Mutating an antibody Fv against a Bacillus DUF2577 protein

This site on a DUF2577 domain-containing protein from an unclassified Bacillus mixes acidic loops and a few basic side chains with small nonpolar patches. Charged groups are already well solvated, so an antibody that covers them has to make up for the water it displaces. All structures and binding effects here were predicted rather than measured, and they may be mistaken.

Target sequence: MSFPGLINFIQEVSKQTNMNFVFSGEVTSASPLVVRTNDIDLDKEELKIATSAKSGLATGDEVLLIKQGAFFIVVAKVEEVT

Starting Fv: VH: QVQLQHSGGGLEQPGGSLRISCAASGFSVSNYNMSWVRQAPGKGLQWVSTIKAVENPKHYADSVRGRFTVSRDTSKNMVYLQMNSLRVEDTALYYCVKTSYHDDFWGQGTLVTVSS VL: DIQMTQSPATLSVSPGETVTLSCRASQSVEDYLAWYRHKAGQAPMILVSGASQRASGAPARFSGSGYGTEFTLTITSLQSEDFAVYYCLQHDDYPYTFGQGTKVEVK

Computed backbone of the complex, before any changes:
């Protein structure tokens, strides 16, 4: 999935649900993968990852999450613009 | 300050029921996976049950499935283990555990004794 | 169920020694492996999570390694509080299972 394609996907999902569907998270462990959002630790039982986001995740990275039921999809690593 | 205060242990007959409790302070039980782990006299540690933070999935060891129920009460910040159809082999020290991504916190445990 | 086998069952050592404890899984658990120290009369204490990540409260003398089915815990320069029982735990798949324990005792 291209980056523009990813952006379109996020926008479509947000429009279909309320804004509580999109979350920010922090990678607290890269292996095994653990992401913390809203003071909740997400492990492999709650996480899915977009193919475009699979490489390069490190502890401390900020990620964009989309909640789907009991799963959170790691969509992208995010960074400040410098 | 994280604390886990146990209560509800004691002596029961085989076939009886008992609810043991874990009162948390310093964190919200709704934000963490909470587990029960037990140790029978002279034995090692055995995982018993976990309630997950996201949407409250519940999981059990085979030896207790259908007899034990884990739950939490977020308004009282409590975790419970309802133990039904107790057996002698359920005799153990029961620990309540807060699970975190880099650390666990364990209560001191409560003793459950099942004997006739 | 995933069987966790620890070795040795008992280890007799002197303070200040360096020891390595082993844990073997009956199938791959990847790095979903934790190590605990359990001193008599106290609650268990996590030492290592994710096979190799030292827990925030654990002393620096503890280190873990392994992936898949074979795991080790190394304790450098044993202290008096390290004479205890050690457990590995897999949390890759339910039911979560502990190893049977390794007792580390003073020689």

HC and LC mark the antibody's heavy and light chains, each numbered sequentially. Each mutant was made from, and compared with, the best design so far, which I call the incumbent.

Next to the starting Fv, the LC D31K mutant was predicted to bind worse. This CDR-L1 aspartate had hydrogen-bonded to target S31 and rested against P32. Lysine kept only the proline contact, and hydrogen bonds from HC Y32 to target R36 and from LC Q53 to the target S31 backbone also disappeared. Lysine cannot accept a hydrogen bond, which may explain part of the loss.

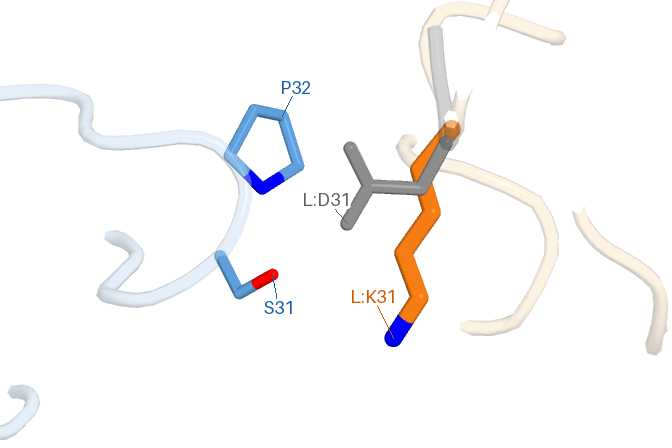
LC D31K beside target S31 and P32, with the old side chain gray, the new one orange and target residues blue. These views use one predicted model apiece and draw its polar contacts as dashes; the text follows the consensus of the predictions, so the two can differ.

Carrying LC D31H, the modelled complex appeared less stable than the incumbent. Histidine lay against target S31 and P32, and HC H102 gained contact with target S29, but the hydrogen bond from LC position 31 was again missing. Extra packing apparently could not replace it.

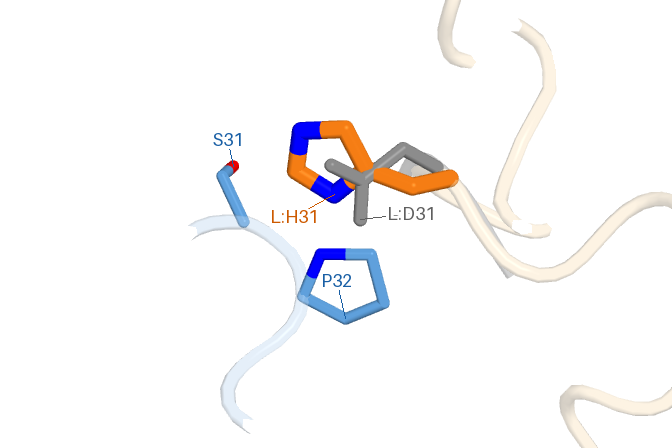
LC D31H beside target S31 and P32.

For LC Y32D, the predicted change in binding was a large decrease. The CDR-L1 tyrosine had lain against target P32 and K44, and a short carboxylate probably cannot cover their hydrocarbon surfaces. The mutant could not be placed reliably, so its contacts are unknown.

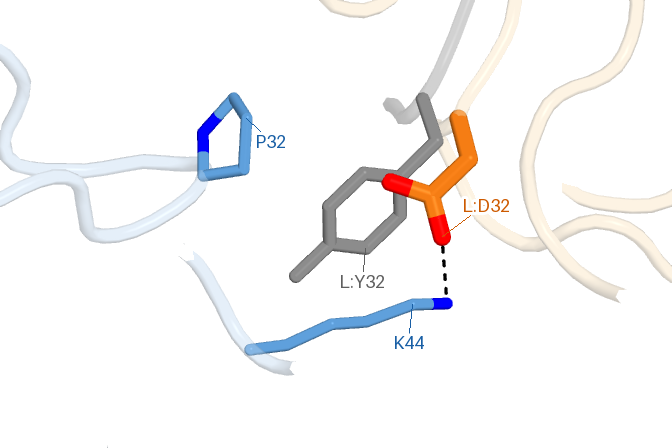
LC Y32D with target P32 and K44.

Relative to the incumbent, LC G50E made the Fv a poorer predicted binder. The CDR-L2 glycine had only grazed target S31 and P32. Glutamate reached P32, but LC Q53 lost its hydrogen bond to the target S31 backbone, suggesting that the added side chain disturbed the local fit.

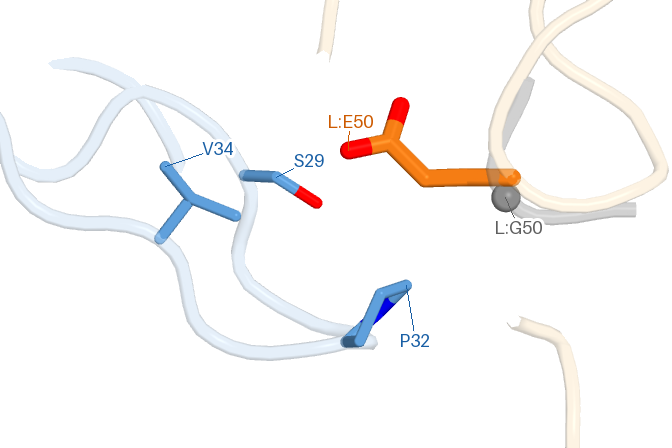
LC G50E near target S29, P32 and V34.

With HC K52S, predicted target engagement was sharply reduced. This CDR-H2 lysine had formed salt bridges with target D43, E45 and E46. Serine has neither the charge nor the reach to do that, a likely cause, although the mutant gave no dependable binding geometry to inspect.

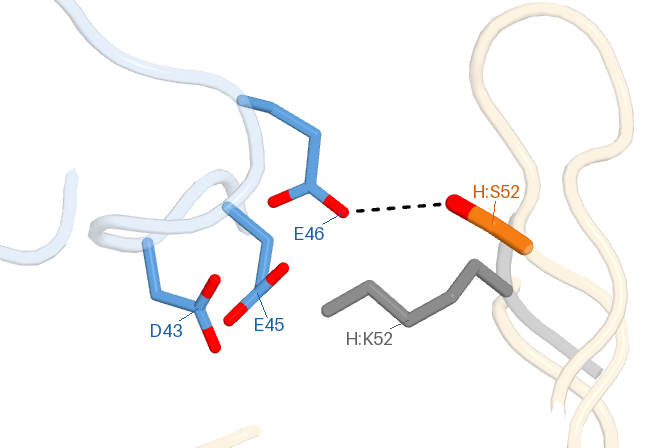
HC K52S with target D43, E45 and E46.

Grafting LC Y32L onto the incumbent left its computed grip about the same. Leucine touched target P32 and K44 as tyrosine had. Set beside the aspartate result, this suggested that nonpolar bulk mattered more than the ring or its hydroxyl. Tyrosine stayed, since a tie did not displace the incumbent.

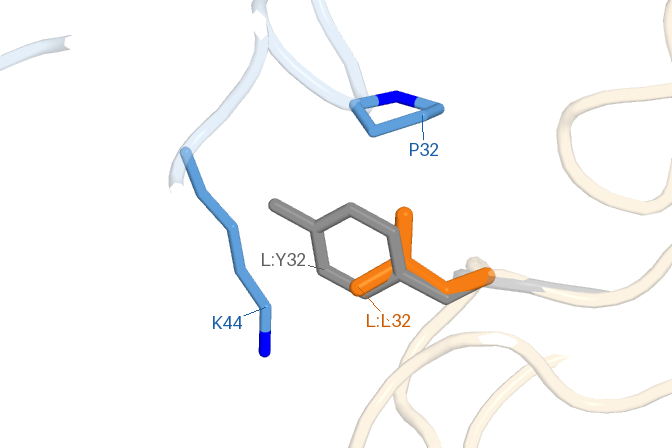
LC Y32L with target P32 and K44.

The HC K52L mutant was predicted to bind far worse than the incumbent. Leucine still leaned on target E45, and HC N33 gained a hydrogen bond to target E46, but the lysine's salt bridges were gone. Hydrocarbon bulk seemed a poor substitute for positive charge among these carboxylates.

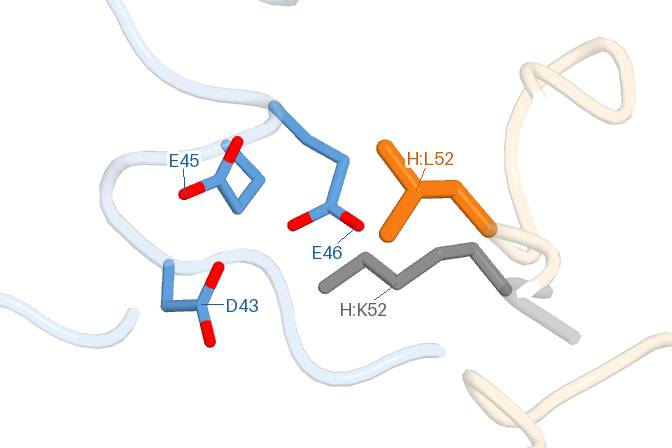
HC K52L with target D43, E45 and E46.

With HC E55D, the modelled complex appeared about as stable as the incumbent. The shorter CDR-H2 acid kept the salt bridge to target K67 and gave up contact with A70, which apparently contributed little. Glutamate was retained.

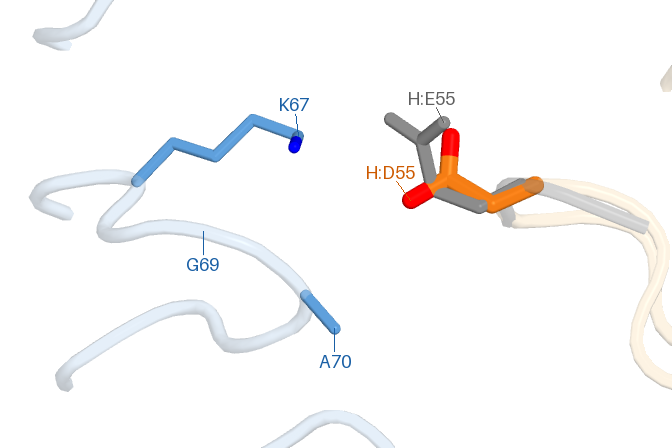
HC E55D near target K67, G69 and A70.

Predicted binding increased with HC K52R, and this mutant became the incumbent. Arginine bridged to target D43 and E46 and still lay against E45. However, target E45 lost that salt bridge and its hydrogen bonds with LC Y94 and LC Y96, so the contacts alone do not explain the gain. The broad guanidinium group may have met the remaining carboxylates with better geometry.

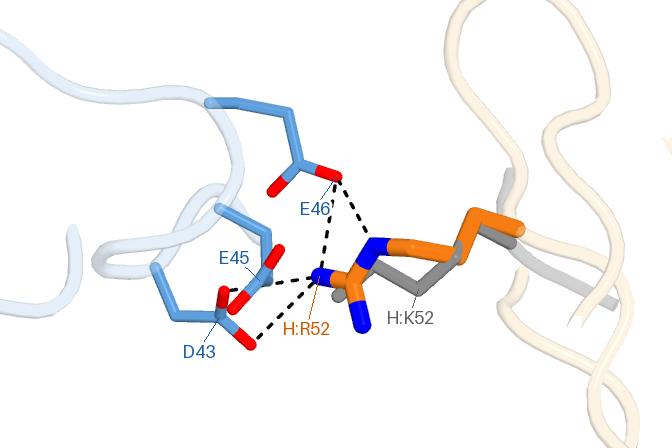
HC K52R with target D43, E45 and E46.

Relative to the new incumbent, LC D92W gave a roughly equivalent predicted binder and was not kept. In CDR-L3, tryptophan preserved the backbone hydrogen bond with target K44 and replaced the salt bridge with packing against that lysine. LC D31 also gained packing against target S31. The new contacts plausibly offset the lost charge pair.

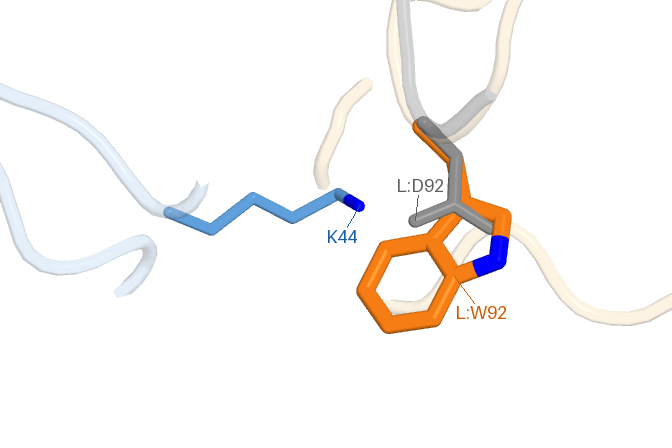
LC D92W beside target K44.

The effect of HC R52Q was a large drop in predicted engagement. Glutamine is long and can donate hydrogen bonds, but being neutral, it cannot reproduce arginine's salt bridges to target D43 and E46. No trustworthy placement emerged, though the outcome again pointed to charge.

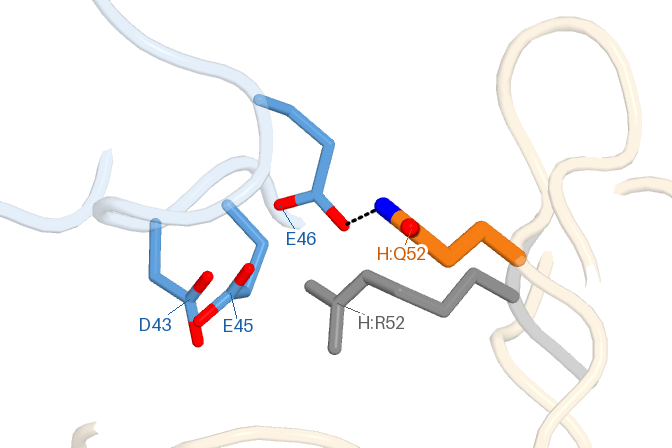
HC R52Q with target D43, E45 and E46.

Putting LC Y94I into the incumbent left its expected hold essentially unchanged. The CDR-L3 tyrosine had rested on target E45, whereas isoleucine made no lasting target contact. That glutamate instead gained a salt bridge with HC R52, plus a hydrogen bond and packing with HC H59, so the heavy chain may have compensated. Tyrosine stayed.

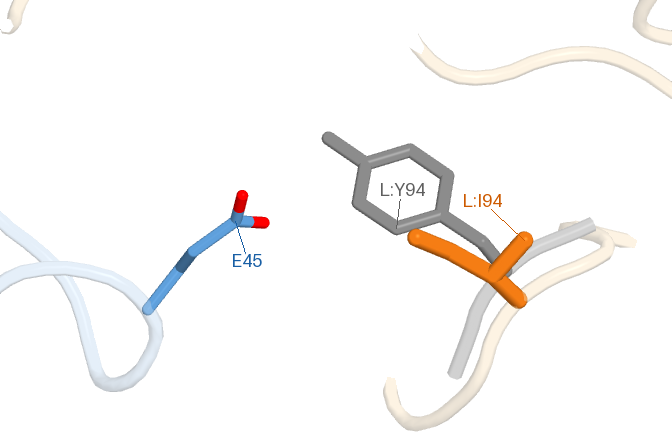
LC Y94I near target E45.

Next to the incumbent, the HC Y101L mutant was predicted to bind better, and the mutation was carried forward with HC K52R. In the preceding incumbent, this CDR-H3 tyrosine had hydrogen-bonded to target S29 and touched S29, P32 and V34. Leucine kept only P32 and V34. A compact aliphatic side chain may have fitted that nonpolar patch more comfortably, but no new contact accounted for the gain.

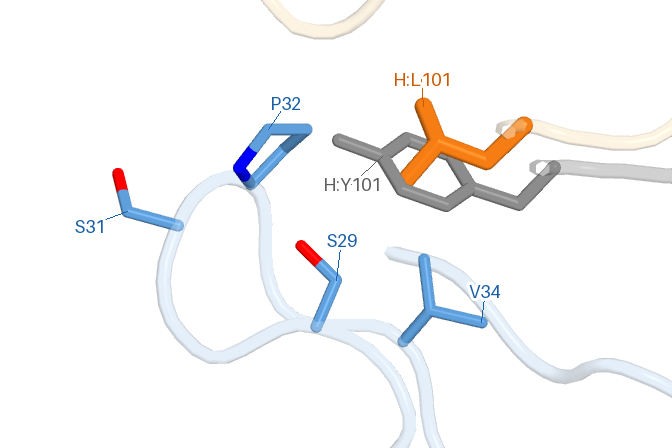
HC Y101L among target S29, S31, P32 and V34.

Carrying HC V54T, the modelled complex appeared much less stable than this incumbent. The CDR-H2 valine had nestled against target E46, A70 and F72. Threonine hydrogen-bonded to target E46, as did HC N56, but it left A70 and F72. HC E55 also lost its target K67 salt bridge and A70 contact, and HC N31 came off target I40. Swapping a methyl for a hydroxyl seemingly drew the loop toward the acid and away from its other partners.

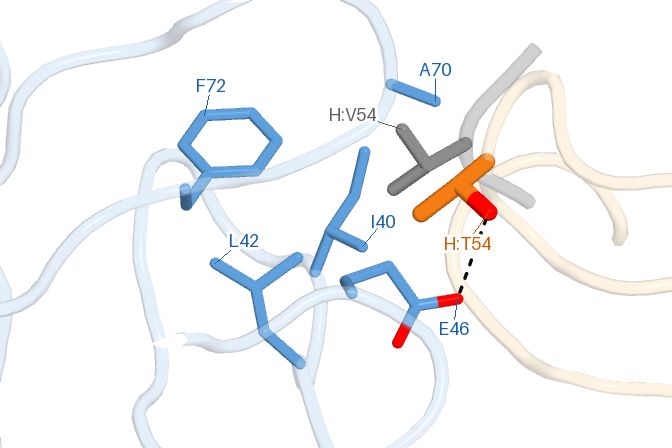
HC V54T among target I40, L42, E46, A70 and F72.

For HC V54I, there was no appreciable change in predicted binding. Isoleucine kept valine's contacts and reached target I40 and L42 as well. The patch apparently had room for more hydrocarbon without rewarding it, so valine remained.

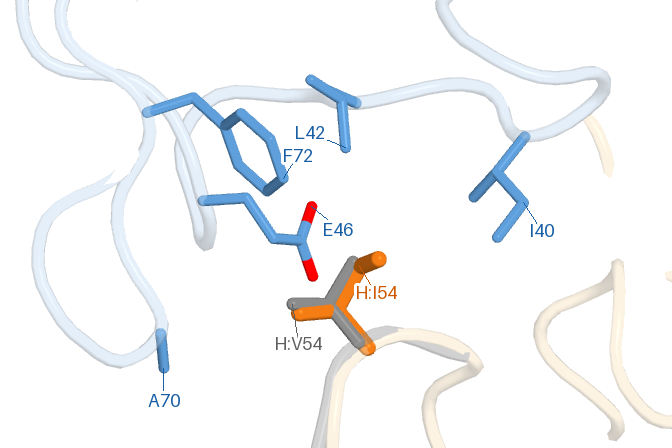
HC V54I among target I40, L42, E46, A70 and F72.

LC Y32L, now tried alongside HC R52 and HC L101, again produced a predicted binder on a par with the incumbent. Leucine preserved the contacts with target P32 and K44, so its tolerance held in both backgrounds. It was not adopted.

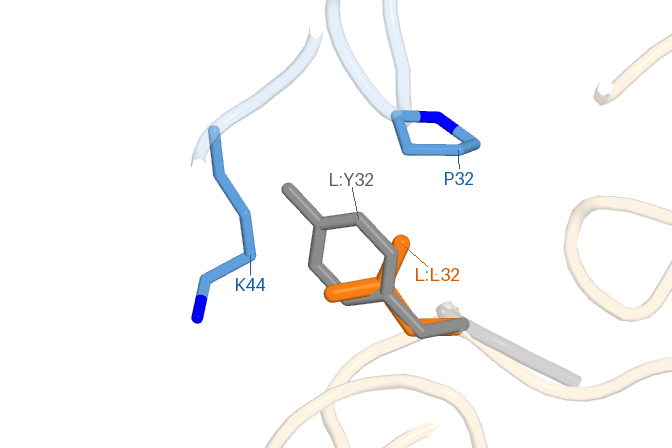
LC Y32L beside target P32 and K44.

With HC L101F, computed engagement was comparable to the incumbent's, and leucine stayed. Phenylalanine kept target P32 and V34 and added S29. Since a ring was acceptable here, tyrosine's earlier disadvantage more likely came from its hydroxyl, perhaps through the cost of desolvating it, than from its size.

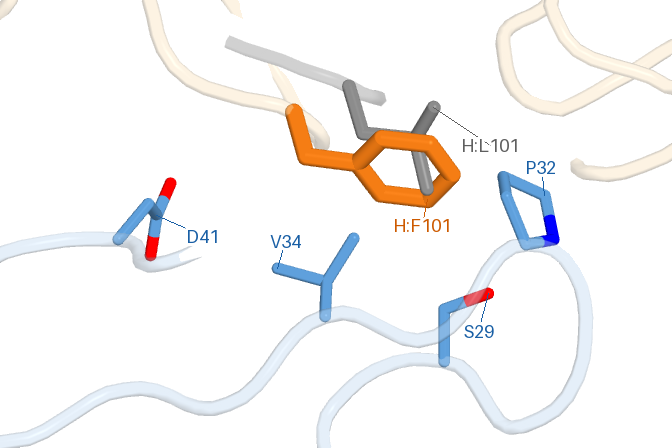
HC L101F near target S29, P32, V34 and D41.

Grafting HC R52E onto the incumbent greatly loosened its predicted grip. A carboxylate replaced the arginine that had paired with target D43 and E46, presumably turning attraction into repulsion. The mutant's bound arrangement was too uncertain to assign contacts.

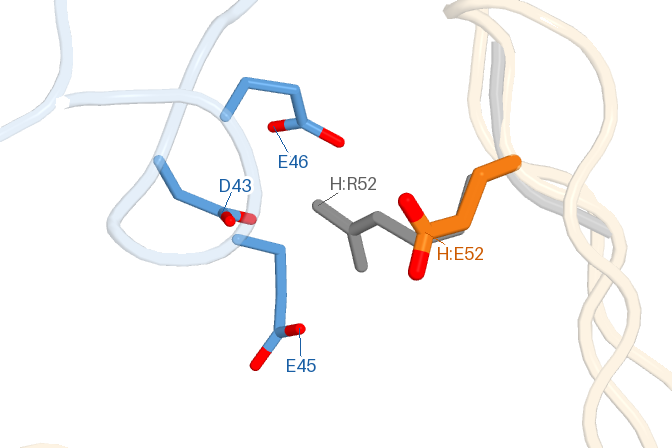
HC R52E laid onto the earlier design's pose, with target D43, E45 and E46.

The best design overall carried HC K52R and HC Y101L. It was predicted to bind far better than the starting Fv, and its interface was modelled with confidence.

Final Fv: VH: QVQLQHSGGGLEQPGGSLRISCAASGFSVSNYNMSWVRQAPGKGLQWVSTIRAVENPKHYADSVRGRFTVSRDTSKNMVYLQMNSLRVEDTALYYCVKTSLHDDFWGQGTLVTVSS VL: DIQMTQSPATLSVSPGETVTLSCRASQSVEDYLAWYRHKAGQAPMILVSGASQRASGAPARFSGSGYGTEFTLTITSLQSEDFAVYYCLQHDDYPYTFGQGTKVEVK

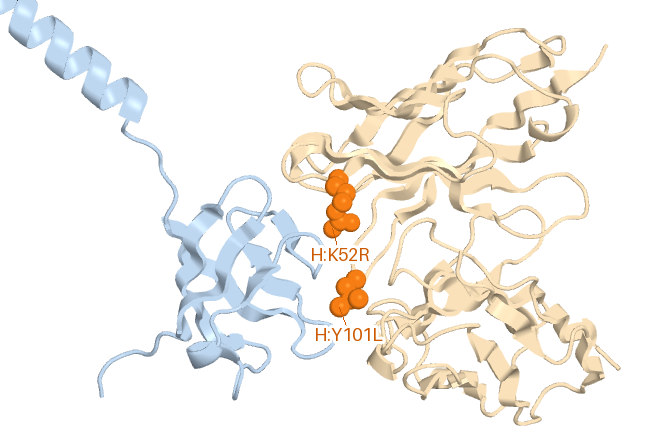
The final complex, with the target pale blue, the Fv pale orange and the HC K52R and HC Y101L side chains as orange spheres.

For this target, the predictions favored a long, positive side chain at HC 52, facing the acidic loop of target D43, E45 and E46. Arginine did best, while every neutral or acidic replacement tried did far worse. They also favored nonpolar side chains at the neighboring patches: leucine or phenylalanine at HC 101 against target P32 and V34, valine or isoleucine at HC 54 against target A70 and F72, and tyrosine or leucine at LC 32 against target P32 and K44.

Among the polar contacts, the preferred design kept LC D31 and LC Q53 hydrogen-bonded to target S31, and either acid at HC 55 could pair with target K67. LC 92 and LC 94 each tolerated the replacement tried. The predictions argued against lysine or histidine at LC 31, aspartate at LC 32, glutamate at LC 50 and threonine at HC 54, even when such a change brought a new contact.